An arginine on a helix of the target, surrounded by aromatic side chains from the binder, was the landmark of this site. The target was a stress-response A/B barrel domain-containing protein from Lachnospiraceae, and the binder was a nanobody, numbered here sequentially and not by an antibody scheme.

Target sequence: MLRHIVMWKFNEGINIPRLGEEIKTSLLELCGRMSEVEHADVVYNILPTSTHDIILILDVKDKAALDKYASCREHIAIVDSLIKPNTNSRVAIDYFV

Starting nanobody: QLQLVESGGGLVQAGGSLRLSCTASGSGYNMGWFRQGPGKEREFVAYINWDGDKTYYADSVKGRFTISRDNAKNTLYLQMNSLKSEDTAVYYCAAIPMSGNSLSRVWGKGTRVTVSS

Computed backbone of the complex, before any changes:
């Protein structure tokens, strides 16, 4: 099992509940149609002591499955339309579980 | 605890048709069909949301397969037409949560479809 963790920080002035819900729904719906995804969490309602605003935790079989998720057109469209224009920090950690 | 029971699998000749059913013990789920062919990994086939107005298909089945649901009966369907030998697989029904922060699918036991040439 490969765990992929990504955290994003939104730009100032972003309506976090609105954008966070749209990102969560889009990513979880995509993952639900991918047999390569074993589990996924998306959370944006987080404590104010956090350095970032939204987290994805994705469990996939292996690196090939992660690459398929990352390169699929729907994922790229979500990143390009909802995430990249509205964020100024992205951190990620991948490790075997 | 949600339970899913698939039925309707069997042996069919290439070019034939088959209809799969999946009865759920509960309601309020998006639903999908997945399949696992011999020596292959499980792959996505089709998806339908709870309201029934949003559907997705794998490219390999688009135009040949139709997903539908009857919420009064808690039943999901897959109409499979123009069957090919590469459609030979165990077909799994899946329930997908409509809300919350997590993806957590519930799987059926599967029903076998064999397409002979």
């Amino acid at each position: 099992m490969l765990r992929h963790i990504v955290m994003w920080k939104f730009n100032e002035g972003i309506n976090i509940p609105r954008l966070g819900e749209e990102i969560k729904t889009s990513l979880l719906e995509l993952c639900g149609r991918m047999s390569e995804v074993e589990h996924a969490d998306v959370v944006y309602n987080i404590l104010p002591t956090s350095t970032h605003d939204i987290i994805l935790i994705l469990d996939v079989k292996d690196k090939a499955a992660l690459d398929k998720y990352a390169s699929c057109r729907e994922h790229i469209a979500i990143v390009d339309s909802l995430i990249k224009p509205n964020t100024n920090s992205r951190v990620a950690i991948d490790y075997f579980v | 605890q949600l339970q899913l029971v698939e039925s309707g699998g069997g042996l069919v000749q290439a070019g034939g048709s088959l209809r799969l059913s999946c009865t759920a013990s509960g309601s309020g789920y998006n639903m999908g069909w997945f399949r696992q062919g011999p020596g292959k990994e499980r792959e996505f086939v089709a998806y339908i949301n709870w309201d029934g107005d949003k559907t997705y298909y794998a490219d390999s089945v688009k135009g040949r397969f139709t997903i539908s649901r009857d919420n009064a009966k808690n039943t999901l369907y897959l109409q499979m037409n123009s069957l090919k030998s590469e459609d030979t697989a165990v077909y799994y029904c899946a329930a997908i949560p409509m809300s919350g922060n997590s993806l957590s699918r519930v799987w059926g036991k599967g029903t076998r479809v064999t397409v002979s040439s």

Every structure described, like every gain, loss or lack of change, was a computational estimate and not a measurement.

That arginine, target R33, lay against binder F34, F44, Y47 and Y56. Nearby, the nanobody's long third loop paired its backbone with a target strand at A40 and V42. Each trial made replacements in the incumbent, the best nanobody up to that point, and was judged against it.

Trial 1 replaced two binder residues: Y to N at position 47 and S to Y at position 102. Y47 had rested on target R33, and S102 had hydrogen-bonded to target D41. Predicted affinity was lower. N47 still reached R33, but Y102 lay against D41 without bonding to it, so the missing polar link may have contributed.

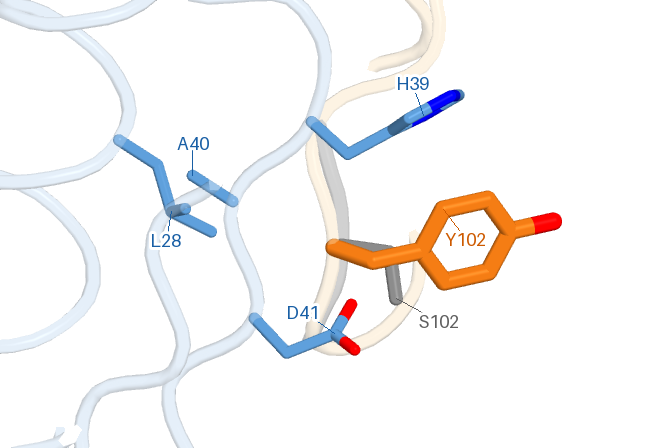
S to Y at position 102 near target H39 and D41, with the old side chain gray, the new one orange and target residues blue. The close-ups each come from a single predicted structure, whose polar contacts are dashed; some don't hold up in repeat predictions, and the text doesn't count them.

Trial 2 combined I to F at position 96 with R to Y at position 105. I96 had touched target G32, while R105 had hydrogen-bonded to the target backbone at C31, G32, M34 and V37. The result was a large predicted loss. The variant could not be placed reliably, leaving its contacts unknown. Backbone carbonyls at the end of a helix generally welcome a positive charge, which tyrosine could not offer.

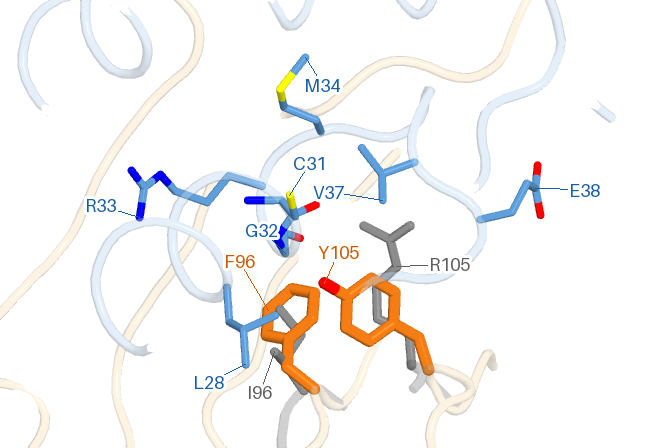
R to Y at position 105 and I to F at position 96, overlaid on the earlier pose near target C31, G32, M34 and V37.

Trial 3 brought K to R at position 54, P to A at 97, G to R at 100 and R to H at 105. K54 had formed a salt bridge with target E29, the G100 backbone had bonded to target K24, and R105 had held the helix end. P97 had no stable contact. By the model, this variant was less likely to bind. The E29 and K24 links survived, but H105 bonded only to target G32 and V37. Shorter and mostly uncharged, histidine was probably an incomplete substitute for arginine.

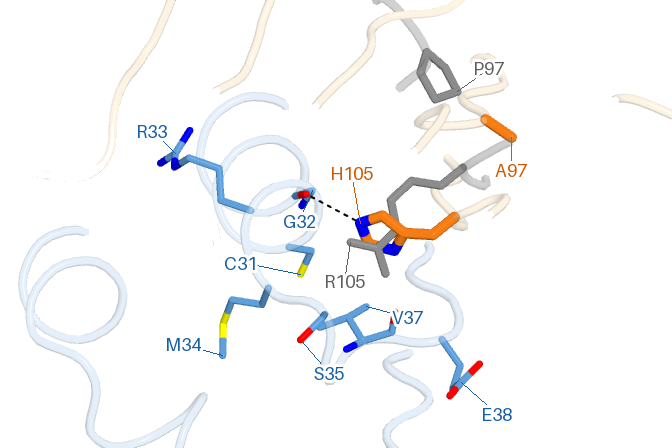
R to H at position 105 and P to A at position 97, with target C31, G32, M34 and V37.

In trial 4, the replacements were K to R at position 54, Y to Q at 56, G to Y at 100 and S to Y at 102. The old residues had met target E29, R33, K24 and D41, respectively. Predicted affinity fell sharply. R54 and Q56 kept their partners, but Y100 only grazed K24, and Y102 hydrogen-bonded to target H39 in place of D41. The added rings may have been too bulky for this stretch of loop.

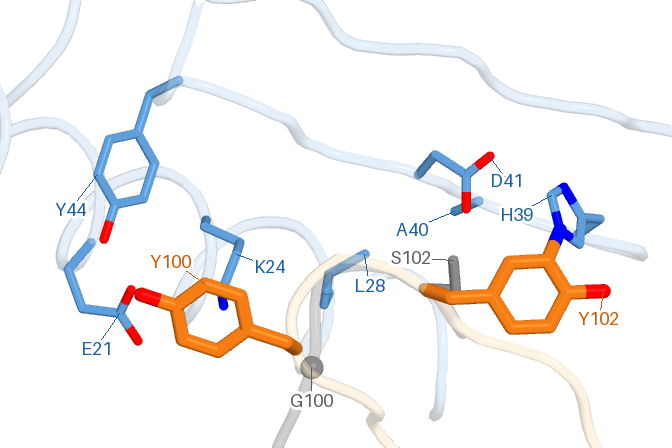
S to Y at position 102 and G to Y at position 100, beside target K24, H39 and D41.

Trial 5 changed D to S at positions 51 and 53, K to R at 54 and S to T at 102. Neither aspartate had a lasting contact, whereas K54 had paired with target E29 and S102 with target D41. Predicted affinity was essentially unchanged, and the incumbent stayed. Both pairings persisted, although binder L103 lost a backbone bond to target H39. Keeping the charge at 54 and the small hydroxyl side chain at 102 probably explained the tolerance.

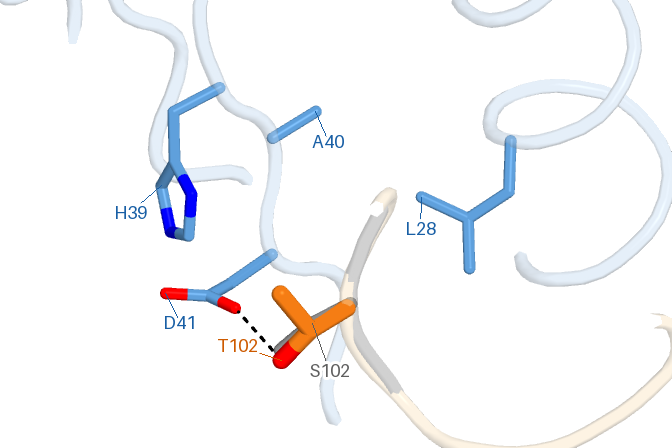
S to T at position 102, with target H39, A40 and D41.

Trial 6 paired L to M at position 103 with R to K at position 105. L103 had sat against target C31, G32 and A40, and R105 had bonded to the backbone around the helix end. A large predicted gain made this variant the incumbent, and both replacements were carried forward.

M103 kept the backbone bonds to target H39 and A40, while its side chain spread across L28, C31, G32, V37 and H39. K105 bonded to the backbone of target C31, M34 and V37, leaned on G32 and added a main-chain bond with E38. Binder W107 also gained a hydrogen bond to E38, and binder N101 settled against target K24. Flexible methionine plausibly fitted better between helix and strand, and lysine's compact charged tip may have suited the carbonyls. Because they arrived together, neither could be given the credit.

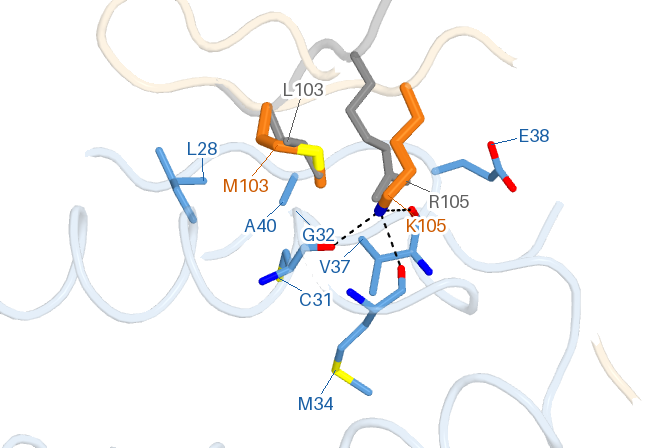
L to M at position 103 and R to K at position 105, among target L28, C31, G32, M34, V37 and E38.

Trial 7 introduced G to H at position 100 and K to R at position 105. In the new incumbent, G100 had only brushed target K24 and L28, while K105 had engaged the helix end and E38. The model rated the variant less likely to bind. H100 made a backbone bond to K24, but R105 lacked the E38 bond, and binder M103 slipped off target G32 and V37. This suggested that lysine suited the neighboring methionine better, though H100 could also have disturbed it.

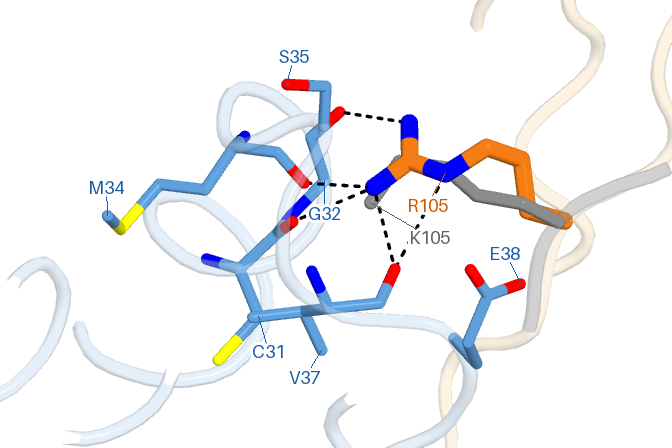
K to R at position 105, near target C31, G32, V37 and E38.

Trial 8 tested Y to W at position 47, Y to E at 56, N to V at 101 and K to R at 105. Both tyrosines had flanked target R33, N101 had bonded to target K24 and V42, and K105 to the helix end and E38. A predicted loss followed. W47 and E56 still touched R33, and V101 kept the backbone pairing with V42. However, the K24 hydrogen bond disappeared, as did the bonds from binder positions 105 and 107 to E38, and these polar losses were a likely cost.

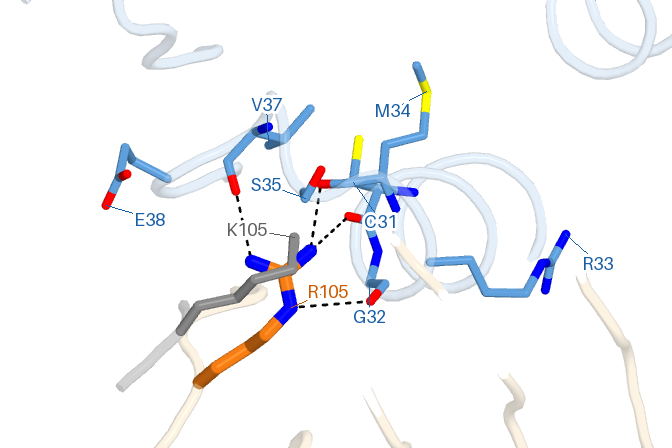
K to R at position 105, with target C31 through S35, V37 and E38.

Trial 9 consisted of K to R at position 54 and S to T at position 102, whose old residues had bonded to target E29 and D41. The predicted effect was neutral, so neither was kept. The salt bridge and the hydrogen bond both remained, as expected of conservative replacements. Elsewhere, binder M98 gained contact with target L28, and binder M103 lost its backbone bond to target H39.

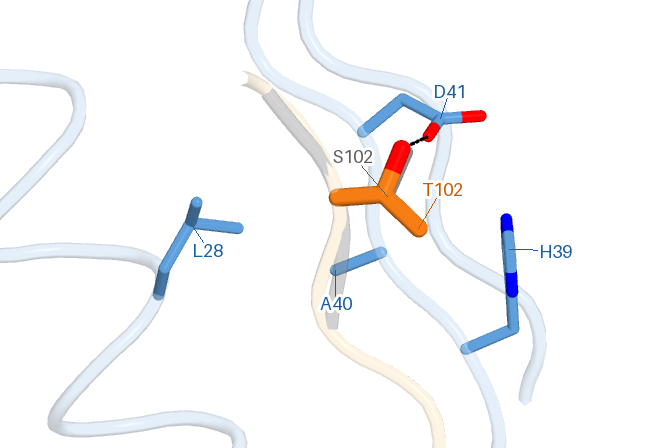
S to T at position 102, beside target L28, H39 and D41.

Trial 10 joined Y to A at position 56 with S to Y at position 102. Y56 had lain against target R33, and S102 had bonded to target D41. Predicted affinity was much lower. A56 scarcely reached R33, and Y102 rested on H39 and D41 with no hydrogen bond. Removing a ring from the arginine and adding one beside the strand may each have done harm.

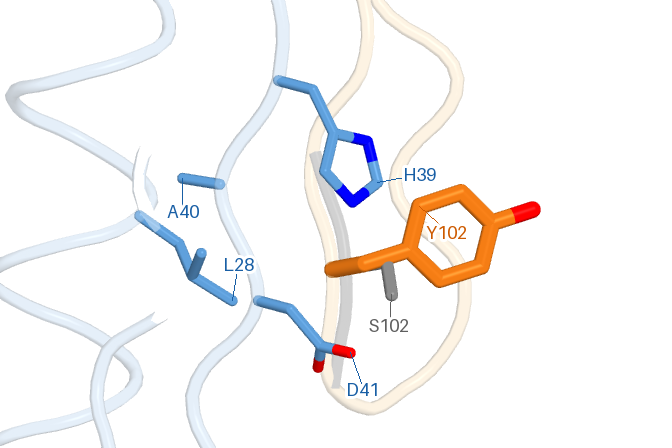
S to Y at position 102, next to target H39, A40 and D41.

In trial 11, Y to D at position 56 accompanied K to T at position 105. The tyrosine had covered part of target R33, and the lysine had reached the helix end. By the model, binding was far less likely. No dependable arrangement of the complex emerged, so contacts could not explain the result. On chemical grounds, threonine was probably too short to take over lysine's bonds, and it lacked the charge.

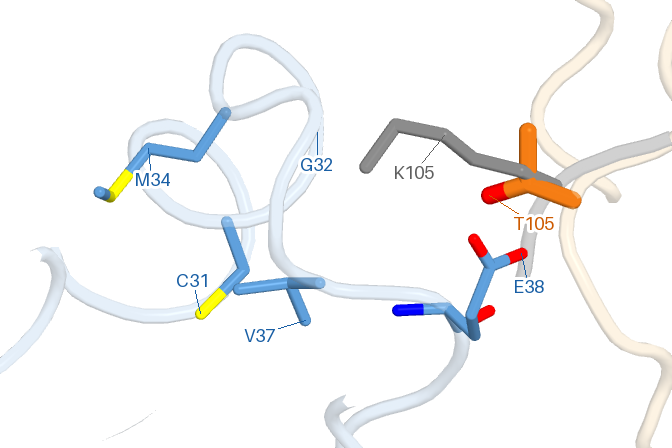
K to T at position 105, overlaid on the earlier pose near target C31, M34, V37 and E38.

Trial 12 made the replacements Y to W at position 56 and M to F at position 98. Y56 had touched target R33, and M98 target E29. The pair produced a predicted loss. W56 stayed on R33, F98 shifted to target L28, and binder S104 gained a hydrogen bond to target H39. The contacts offered no clear explanation, a reminder that new contacts need not improve a prediction.

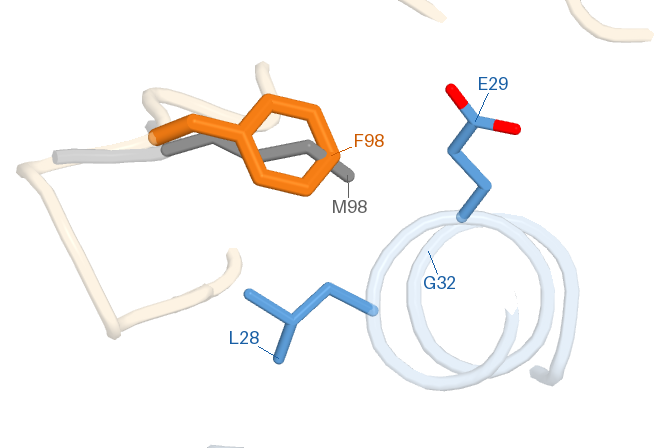
M to F at position 98, with target L28, E29 and G32.

Trial 13 changed Y to L at position 47 and G to E at position 100. Y47 had pressed on target R33, while G100 had skimmed target K24 and L28. Predicted affinity stayed about level, and the incumbent remained. L47 made only glancing contact with target G32 and R33, and E100 bonded to K24 through its backbone. Either the ring at 47 was dispensable or the two effects offset each other.

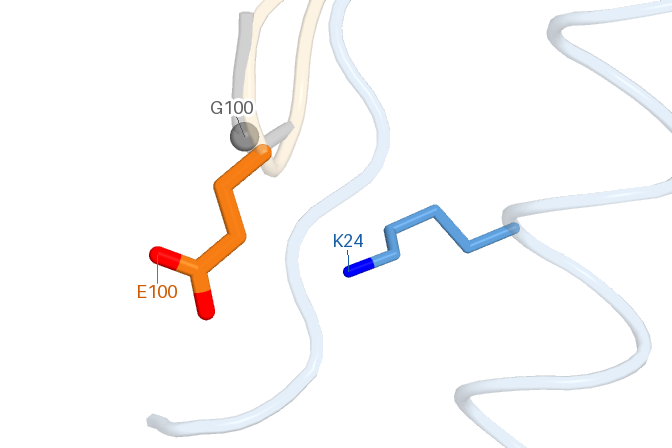
G to E at position 100, beside target K24.

Trial 14 combined G to Q at position 100, S to K at 102, M to Y at 103 and S to N at 104. G100 and S104 had been marginal contacts, S102 had bonded to target D41, and M103 had lain between helix and strand. The predicted loss was large. Q100 and K102 found no stable partners, and N104 remained marginal. Y103 retained just the backbone bond to target H39, losing the side-chain contacts and the pairing with A40. A rigid ring may not have fitted where methionine had, though the other replacements could have shared the blame.

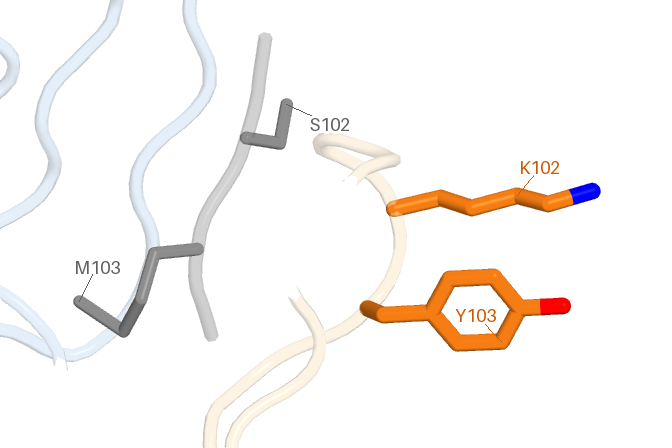
M to Y at position 103 and S to K at position 102, with the old binder overlaid on the new pose and no target residues drawn.

Trial 15 brought N to Y at position 101 and S to Y at position 102. N101 had hydrogen-bonded to target K24 and paired with V42, and S102 had bonded to target D41. Predicted affinity dropped steeply. Y101 kept the pairing and lay across target K24, V42, V43 and Y44, while Y102 covered H39 and D41. Broad contact apparently did not make up for the lost hydrogen bonds to the charged K24 and D41.

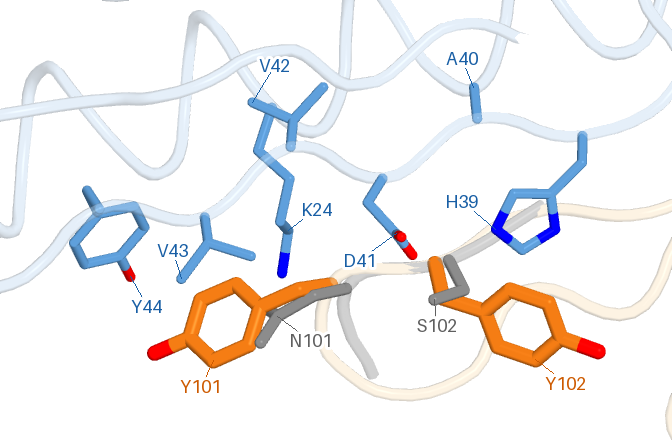
N to Y at position 101 and S to Y at position 102, along target K24 and H39 through Y44.

Trial 16 tested W to P at position 50, T to I at 55, M to F at 98 and K to H at 105. W50 and T55 had no persistent contacts, M98 had touched target E29, and K105 had held the helix end. This variant was less likely to bind, according to the model. F98 reached target L28 and E29. H105 bonded to target G32 and V37 but not C31, M34 or E38, and binder M103 lost much of its packing. As in trial 3, histidine seemed a poor match for the carbonyls.

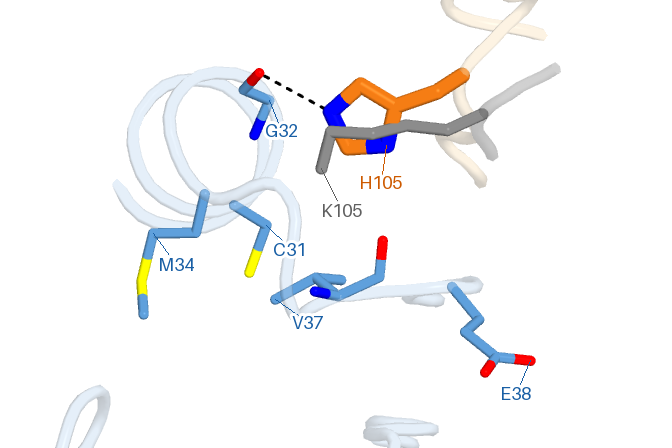
K to H at position 105, among target C31, G32, M34, V37 and E38.

Trial 17 introduced D to S at position 51, P to I at 97, M to I at 98 and S to T at 102. D51 and P97 had no stable partners, M98 had rested on target E29, and S102 had bonded to target D41. Predicted affinity was higher, and the variant became the incumbent. I98 touched both L28 and E29 on the target helix, and T102 kept the D41 bond, although the backbone bonds from binder M103 to H39 and K105 to E38 were lost. F98 had reached the same helix residues in a losing variant, so contacts alone did not explain the gain. The branched side chains may have helped to shape the loop.

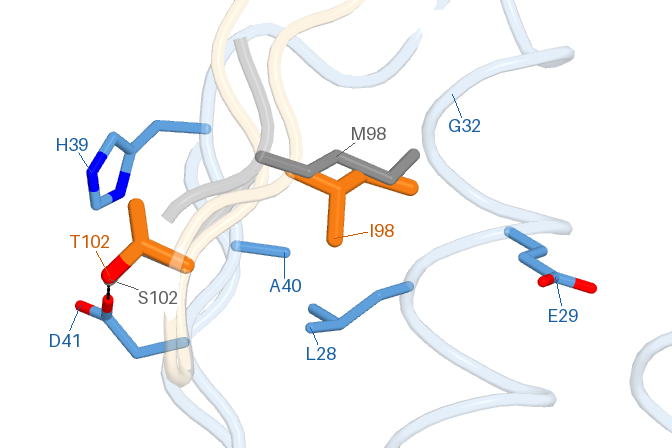
S to T at position 102 and M to I at position 98, with target L28, E29, H39 and D41.

The trial 17 design was the best overall, with a confidently modelled interface and a large predicted gain over the start. It carried S51, I97, I98, T102, M103 and K105.

Final nanobody: QLQLVESGGGLVQAGGSLRLSCTASGSGYNMGWFRQGPGKEREFVAYINWSGDKTYYADSVKGRFTISRDNAKNTLYLQMNSLKSEDTAVYYCAAIIISGNTMSKVWGKGTRVTVSS

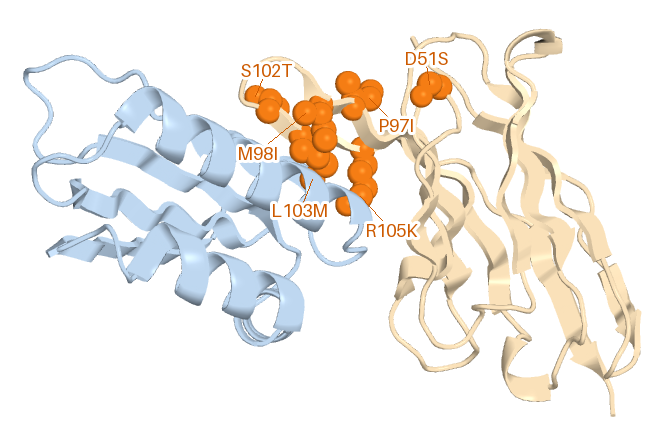
The whole final complex, with the target pale blue, the binder pale orange and side chains that differ from the start as orange spheres.

Against this target, the predictions favored a loop that paired its backbone with target A40 and V42 while reaching toward the helix. They preferred flexible, hydrophobic methionine at binder position 103 together with lysine at 105, facing the backbone of target C31, M34 and V37. They also favored polar N101 for target K24, a small hydroxyl side chain at 102 for D41, W107 beside E38, and isoleucine at 98 over L28 and E29. Around target R33, the best design kept binder F34, F44, Y47 and Y56, although leucine was tolerated at 47.

The predictions disfavored variants with tyrosine or lysine at 102, tyrosine at 103, valine or tyrosine at 101, phenylalanine at 98, a short or aromatic residue at 105, or any tested replacement of Y56. Since no replacement was tried alone, each of these preferences remained an inference from combinations.